Scientist: The target is a DUF1858 domain-containing protein from Chloroflexota.

Target sequence: MKDEIVAHSLPTSDMTVAEVLEYWPETVSVFQDFKTACVGCVMAPFDTMSDVARIYQLELSEIIEALHRAVKMADQDGGPATD

Starting nanobody, numbered sequentially: QVQLVESGGGLVQAGGSLRLSCAASGYTSGIIAMGWYRQAPGKERELVAGITIAVGMTYYADSVKGRFTISRDNAKNTVYLQMNSLKPEDTAVYYCAALSLGYGRTTYWGQGTQVTVSS

The predicted pose of the binder on its target:
């Protein structure tokens, strides 16, 4: 168990499904929603967000925005921004 | 480095069951996902099942949904693939894979274990 070298504030398109869930577990519902809504879509842990969008002809920006909304909603539950 | 060792393969009749195991050793604290791929003769390797370590989200290929179950133990170093209702088309070499975030994103592979389903 060692320090994470890179800290990310929001999910990016080059992150894998597994990375996004590792850093932001609250995003699990986004992936479950895509799996339910997109017949035949595969949210394999080893694929990047870009891979998912390319393979299934989804709008990458929509995927990223949904992830960002989930992260930002969890931050709003985290209490005051002071100190 | 991560080492992955598969076990549990073998010969089984159609309709039967097998349970594959994959034990990870070495630098395992960086592993964020594990899964099973398979490759039949003359075919490309395909992802069969996967699981993320942080939240335990699972993935299954359509061809195995309802028949195969991926799980992991409490230690997070071993994953299992329970294969029920096996069909001849499930015959393949099954490979364990682990995604790690050590120095950069790296995928580690096991040596493979043969699963043969006879009709």
């Amino acid at each position: 168990m060692k320090d994470e070298i890179v800290a990310h504030s929001l999910p990016t398109s080059d992150m894998t499904v597994a990375e996004v869930l590792e850093y932001w577990p609250e995003t699990v519902s986004v992936f479950q929603d895509f799996k339910t809504a997109c017949v035949g879509c595969v949210m394999a842990p080893f694929d990047t967000m870009s891979d998912v969008a390319r393979i299934y002809q989804l709008e990458l920006s929509e995927i990223i925005e949904a992830l960002h909304r989930a992260v930002k909603m969890a931050d709003q539950d985290g209490g005051p921004a002071t100190d | 480095q991560v080492q992955l060792v598969e076990s549990g393969g073998g010969l089984v009749q159609a309709g039967g069951s097998l349970r594959l195991s994959c034990a990870a050793s070495g630098y395992t604290s960086g592993i964020i996902a594990m899964g099973w791929y398979r490759q039949a003769p003359g075919k490309e390797r395909e992802l069969v099942a996967g699981i993320t370590i942080a939240v335990g989200m699972t993935y299954y290929a359509d061809s195995v949904k309802g028949r195969f179950t991926i799980s992991r133990d409490n230690a997070k170093n071993t994953v299992y693939l329970q294969m029920n209702s096996l069909k001849p088309e499930d015959t393949a070499v099954y490979y364990c894979a682990a995604l790690s975030l050590g120095y950069g994103r790296t995928t580690y592979w096991g040596q493979g274990t043969q699963v043969t389903v006879s009709s």

All structures and binding effects here are computed estimates that experiments would need to confirm.

Scientist: Could you help me understand how Ala54Arg, in the binder's CDR2, affects recognition of the target?

Colleague: Predicted recognition improves. Alanine only rests against the target's Glu22. Arginine keeps that contact, reaches Pro25 and hydrogen bonds to the Glu22 backbone, so its length and polar tip both seem useful. This variant becomes the parent.

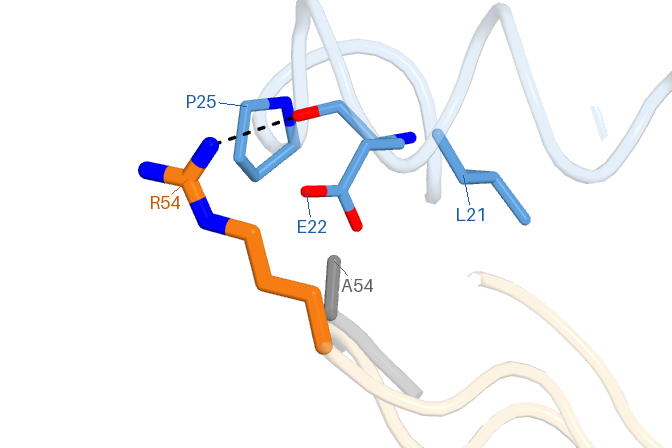
Ala54Arg near Leu21, Glu22 and Pro25, with the old side chain gray, the new one orange and target residues blue. Here and below, any dashes link polar atoms that lie close in one sampled model; the text follows the consensus of the predictions, so the two can differ.

Scientist: What does Arg105Leu, in CDR3, do to binding?

Colleague: It greatly weakens predicted binding. Arginine forms a salt bridge with the target's Glu19, hydrogen bonds to the Asp14 backbone and lies against Thr16. Leucine can make neither polar bond, which may be why no reliable complex emerges.

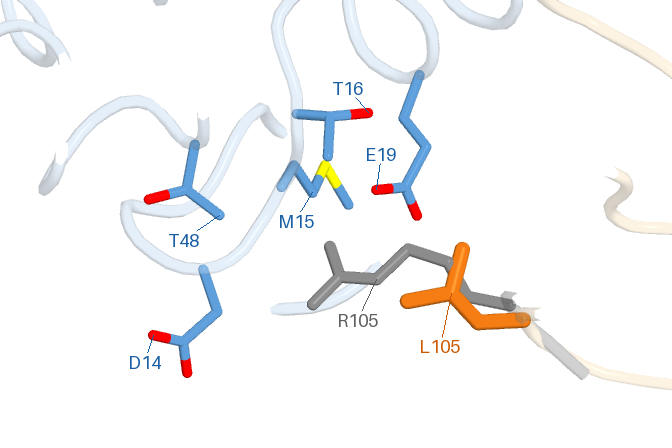
Arg105Leu overlaid on the parent's pose, near target Asp14, Thr16 and Glu19.

Scientist: True or false: the CDR1 variant Ile32Asn and the parent bind about equally.

Colleague: False; the variant is predicted to bind far worse. Isoleucine sits against Ala18, Glu19 and Glu22 on a target helix, while asparagine leaves the binding position uncertain. Despite the acidic neighbours, this spot seems to need nonpolar packing.

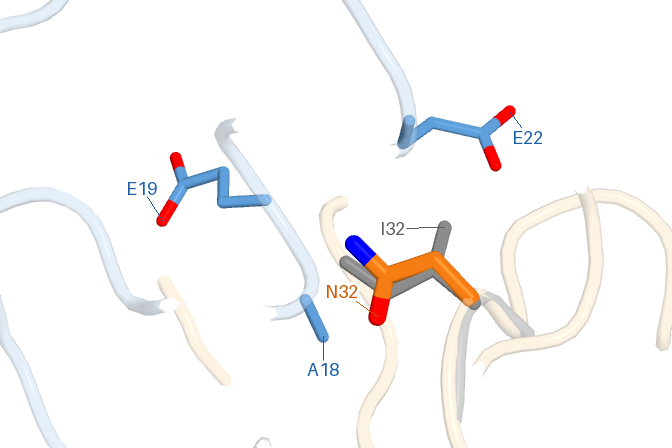
Ile32Asn beside target Ala18, Glu19 and Glu22.

Scientist: How does Arg105Tyr affect recognition?

Colleague: It suffers badly in the prediction, with no trustworthy placement of the binder. Tyrosine can donate a hydrogen bond, but its rigid, uncharged ring probably fits poorly where arginine reaches the target's Asp14 and Glu19.

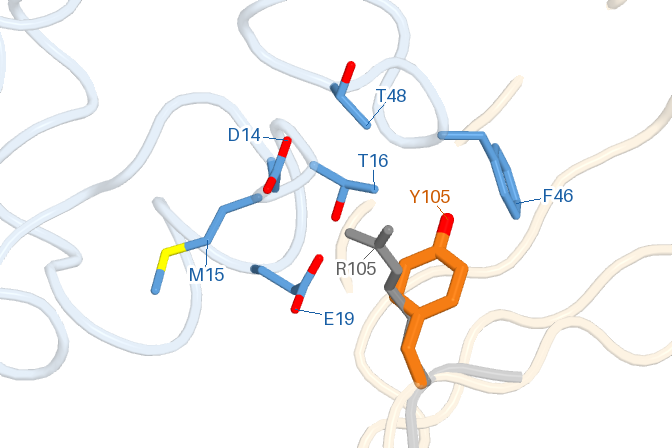
Arg105Tyr overlaid on the parent's pose, near target Asp14, Thr16, Glu19 and Phe46.

Scientist: What does Ala97Lys, in CDR3, do to binding?

Colleague: It strengthens predicted binding. Both residues touch the target's Phe46, but lysine's long chain may cover more of the ring. The binder's Ala33 now meets Phe46 too, while its Leu47 and Thr52 lose the target's Ala44 and Pro45, respectively. We carry Lys97 forward.

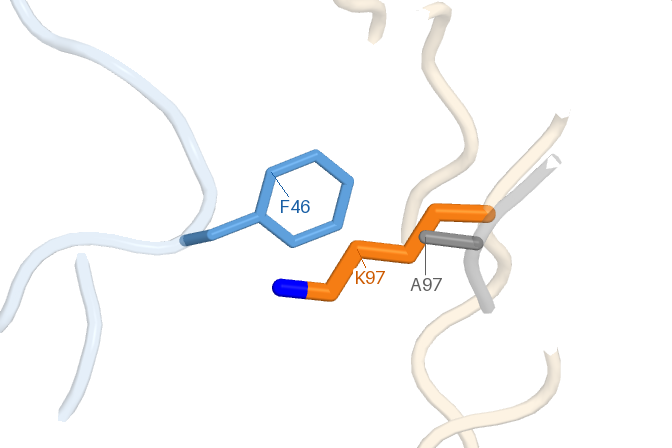
Ala97Lys beside target Phe46.

Scientist: Suppose I claim that Arg105Ser binds about as well as the parent.

Colleague: The prediction says it binds worse. Serine hydrogen bonds to the target's Glu19, but the salt bridge and the bond to the Asp14 backbone disappear. That small polar group appears to compensate only partly.

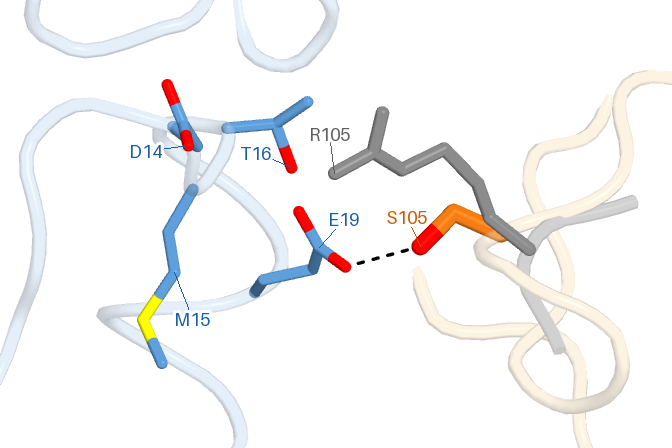
Arg105Ser near target Asp14, Thr16 and Glu19.

Scientist: I wonder how Ile32Val affects recognition.

Colleague: Predicted recognition suffers. Valine, one carbon smaller, still meets the target's Ala18 and Glu22 but loses Glu19. Being nonpolar and branched is apparently not enough without isoleucine's reach.

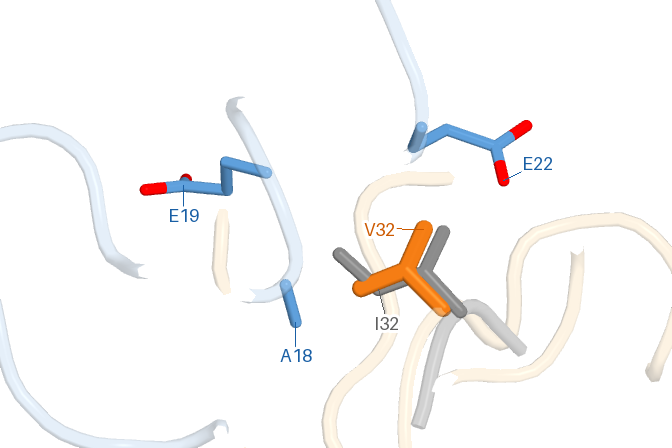
Ile32Val beside target Ala18, Glu19 and Glu22.

Scientist: What does Leu99Phe, in CDR3, do to binding?

Colleague: It sharply weakens predicted binding. Leucine nestles against the target's Phe46, whereas phenylalanine yields no dependable complex. A ring that offers nothing polar may suit this spot poorly, though there are no new contacts to check that against.

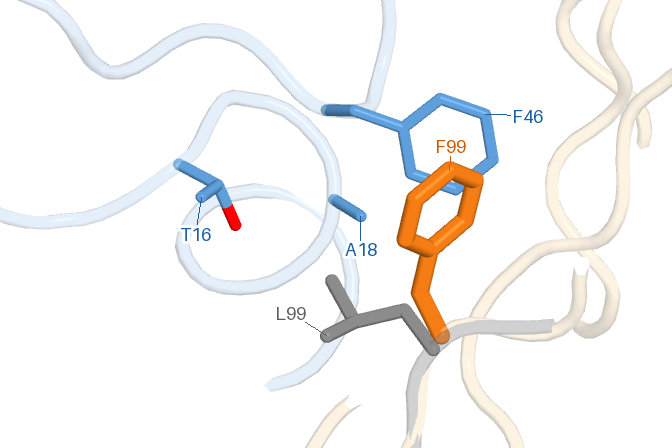
Leu99Phe overlaid on the parent's pose, near target Thr16, Ala18 and Phe46.

Scientist: True or false: Gly50Ile, in CDR2, binds about as well as the parent.

Colleague: False; it is predicted to bind far worse, with no convincing arrangement of the two proteins. Glycine only grazes the target's Pro45. Having no side chain, it probably leaves room for that target loop, which isoleucine would crowd.

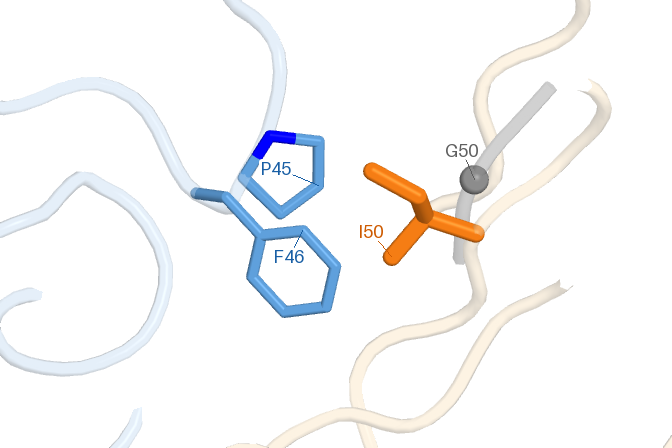
Gly50Ile near target Pro45 and Phe46.

Scientist: Help me understand the effect of Thr58Tyr, in CDR2, on recognition.

Colleague: Predicted recognition looks essentially the same, so the parent stays. Thr58 hydrogen bonds through its backbone to the target's Lys35, while tyrosine merely brushes that residue. Neither that bond nor this side chain seems decisive.

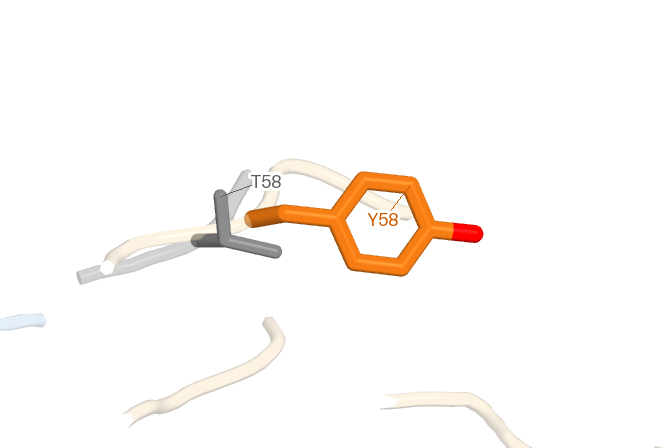
Thr58Tyr, with no target residue close enough to be drawn.

Scientist: What does Val55Pro, also in CDR2, do to binding?

Colleague: It weakens predicted binding. Proline keeps valine's contacts with the target's Leu21 and Val28 but loses Pro25. Next door, the binder's Arg54 gains a salt bridge with Glu22 but gives up its backbone hydrogen bond and its packing on Glu22 and Pro25. Proline's constrained backbone may reshape the loop.

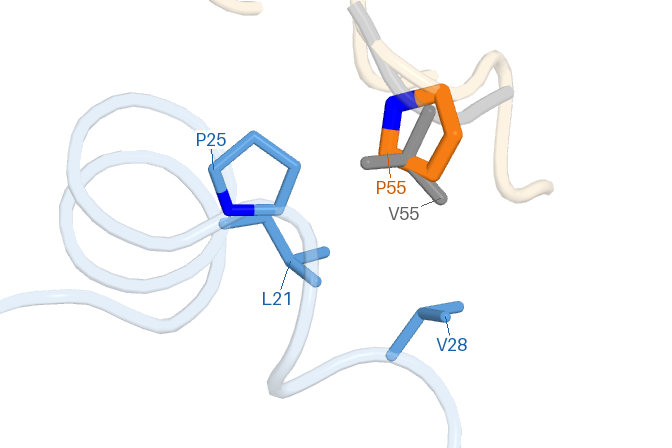
Val55Pro beside target Leu21, Pro25 and Val28.

Scientist: My claim is that Leu101Met, in CDR3, and the parent bind about equally. True?

Colleague: True, as predicted. Leucine touches the target's Glu19 and Tyr23, and methionine keeps only Glu19. A flexible nonpolar chain seems an adequate substitute, but with no clear gain we keep leucine.

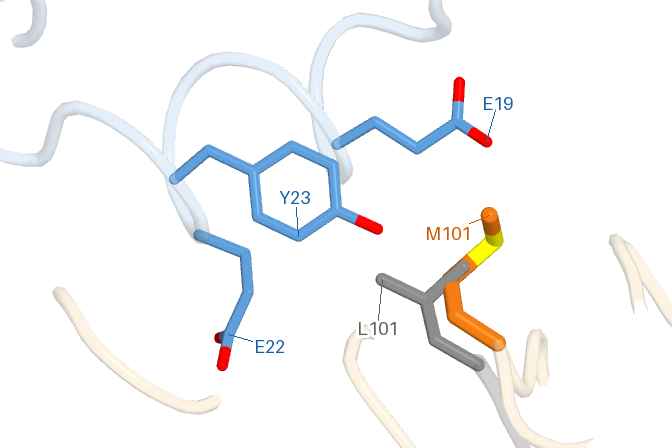
Leu101Met near target Glu19, Glu22 and Tyr23.

Scientist: How does Leu99Tyr affect recognition?

Colleague: It is essentially unchanged in the prediction, so leucine stays. Tyrosine keeps the target's Phe46, adds contacts with Thr16 and Glu19, and hydrogen bonds to Glu19. The binder's Arg105 trades its bond to the Asp14 backbone for a salt bridge with that residue. Since phenylalanine fared so poorly, the hydroxyl probably makes the ring acceptable.

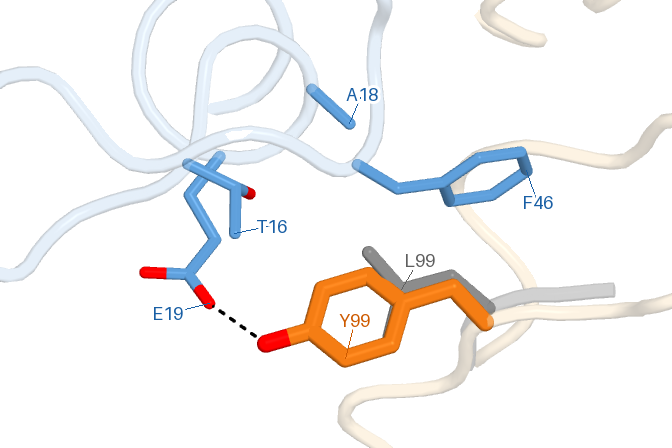
Leu99Tyr near target Thr16, Glu19 and Phe46.

Scientist: What does Leu101Phe do to binding?

Colleague: It weakens predicted binding. Phenylalanine keeps the target's Glu19 and loses Tyr23, but methionine did the same without penalty. The contacts don't explain the difference; the stiffer, bulkier ring may be harder to accommodate.

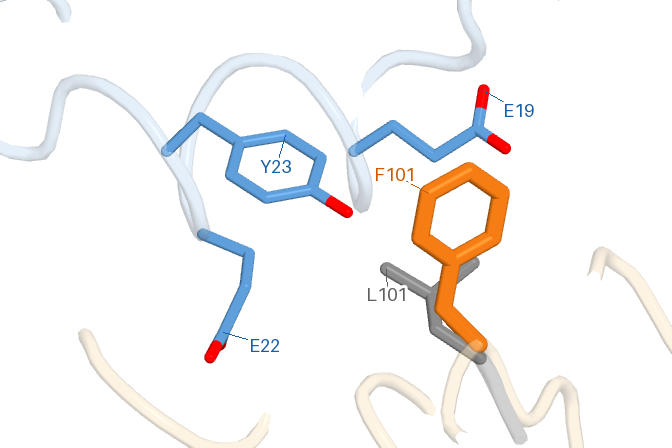
Leu101Phe near target Glu19, Glu22 and Tyr23.

Scientist: True or false: Ile32Leu and the parent bind about equally.

Colleague: False; the variant is expected to bind worse. Leucine touches the same target residues, Ala18, Glu19 and Glu22, so the contacts give no explanation. Together with asparagine and valine, it suggests that isoleucine's particular shape matters.

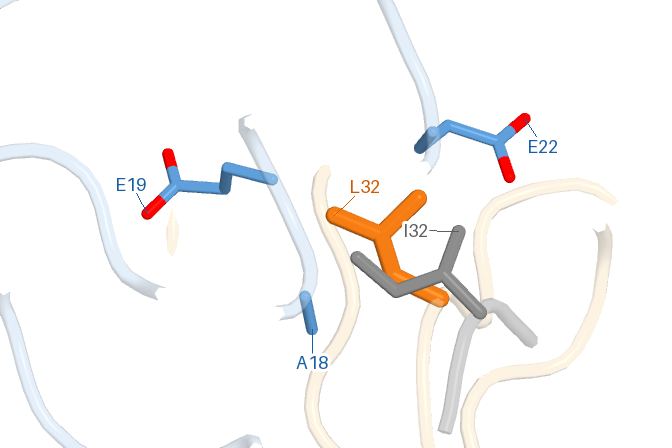
Ile32Leu beside target Ala18, Glu19 and Glu22.

Scientist: I wonder what Arg54Met means for recognition.

Colleague: Predicted recognition suffers. Methionine still lies against the target's Glu22 and Pro25, but cannot make arginine's hydrogen bond to the Glu22 backbone. Alanine lacked that bond too, which suggests that the charged tip matters beyond length alone.

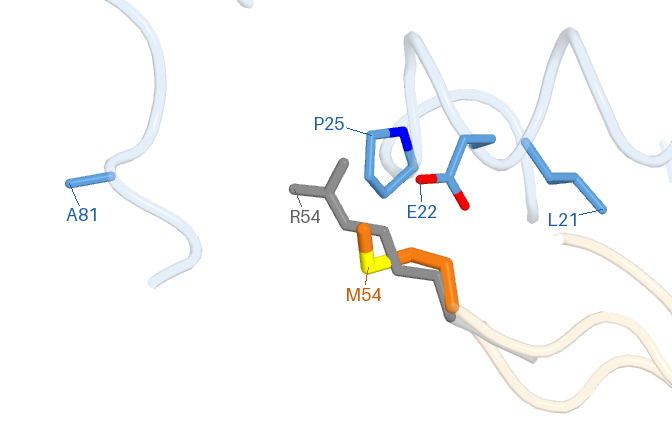
Arg54Met near target Leu21, Glu22 and Pro25.

Scientist: What does Tyr59Val, in CDR2, do to binding?

Colleague: It greatly strengthens predicted binding and becomes the parent. Valine keeps tyrosine's contacts with the target's Val42 and Pro45 and gives up Ala44. The binder's Leu47 shifts from Phe46 to Ala44, its Thr52 regains Pro45, and its Met57 gains Val28. Removing the large ring plausibly lets the two surfaces settle together better.

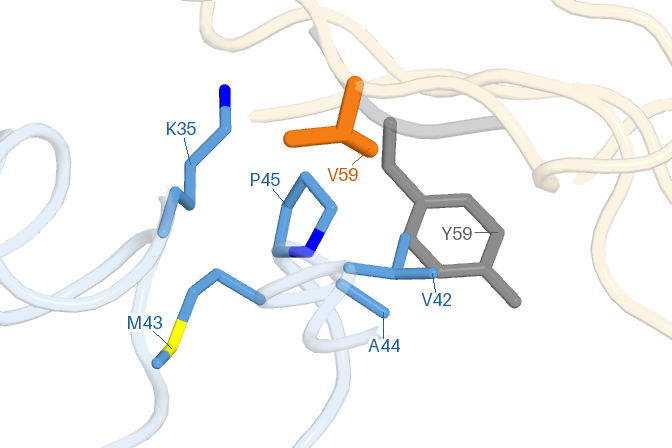
Tyr59Val beside target Val42, Ala44 and Pro45.

Scientist: Claim: Met57Ile, in CDR2, binds about as well as this parent. True or false?

Colleague: False; it is predicted to bind far worse. Methionine reaches into a hydrophobic patch formed by the target's Leu21, Val28 and Phe31. Isoleucine misses Phe31, and the binder's Thr52 also loses Leu21. The patch seems to need a long, unbranched chain.

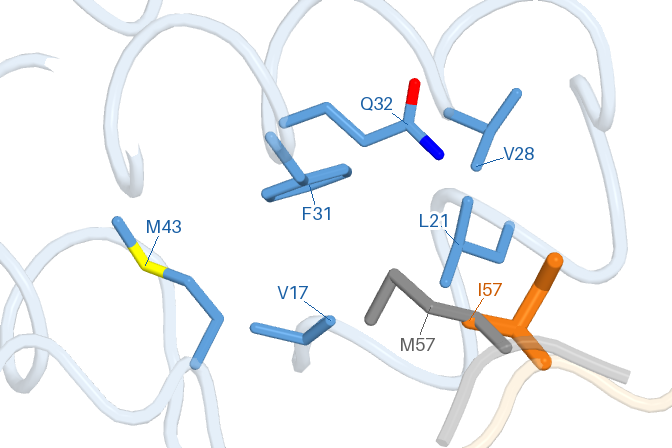
Met57Ile near target Leu21, Val28 and Phe31.

Scientist: Could you explain how Arg105Thr affects recognition?

Colleague: Predicted recognition looks about the same, and we keep arginine. Threonine hydrogen bonds to the target's Glu19, giving up the salt bridge, the Asp14 backbone bond and the packing on Thr16 and Glu19. The salt bridge therefore seems dispensable here. Serine made the same bond yet fared worse; threonine's methyl group or the changed parent might account for that, but the contacts don't settle it.

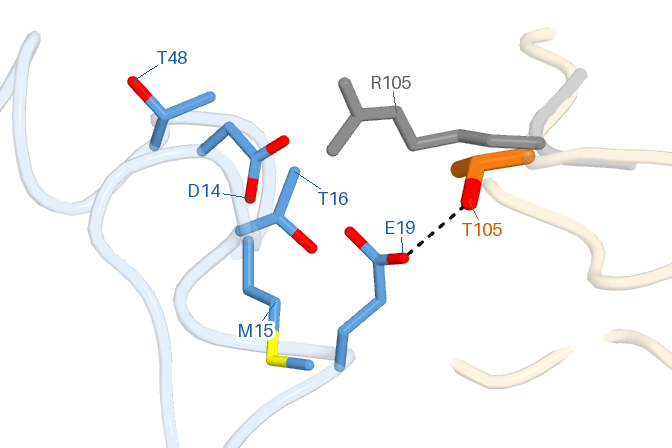
Arg105Thr near target Asp14, Thr16 and Glu19.

Scientist: Which design comes out best?

Colleague: The one carrying Ala54Arg, Ala97Lys and Tyr59Val. It is predicted to bind far better than the starting nanobody, and its interface is modelled with confidence.

Final sequence: QVQLVESGGGLVQAGGSLRLSCAASGYTSGIIAMGWYRQAPGKERELVAGITIRVGMTVYADSVKGRFTISRDNAKNTVYLQMNSLKPEDTAVYYCKALSLGYGRTTYWGQGTQVTVSS

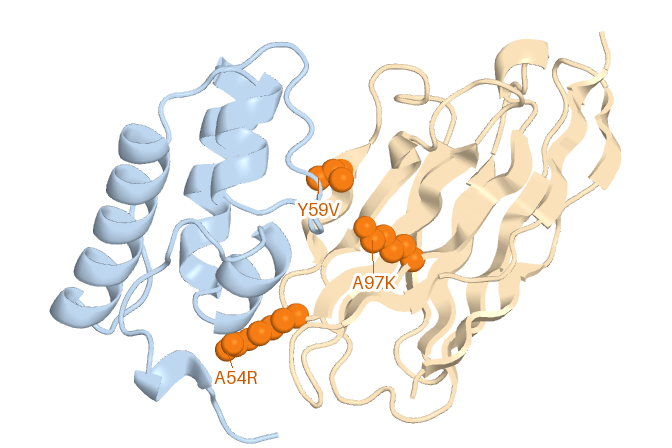
The whole final complex, with the target pale blue, the binder pale orange and the side chains that differ from the start as orange spheres.

Scientist: So what does this target want from a binder?

Colleague: The predictions favor closely fitted nonpolar side chains with a few well-placed polar groups. On the target's helices, that means the binder's Ile32 against Ala18, Glu19 and Glu22, Val55 against Leu21, Pro25 and Val28, and Met57 reaching Phe31. Leucine or methionine serves at binder position 101.

Along the target loop from Val42 to Phe46, they favor leaving room, with Gly50 and a compact Val59 on the binder. Phe46 itself is best met by Lys97 and Leu99, with tyrosine a comparable choice at 99. For polar contacts, they favor Arg54 bonding to the target's Glu22 backbone, and arginine or threonine at 105 engaging Glu19.

They argue against bulk at binder position 50, proline at 55, phenylalanine at 99 or 101, and leucine or tyrosine at 105. Even conservative swaps at 32 and 57 are predicted to cost binding, so shape there seems to matter as well as hydrophobicity.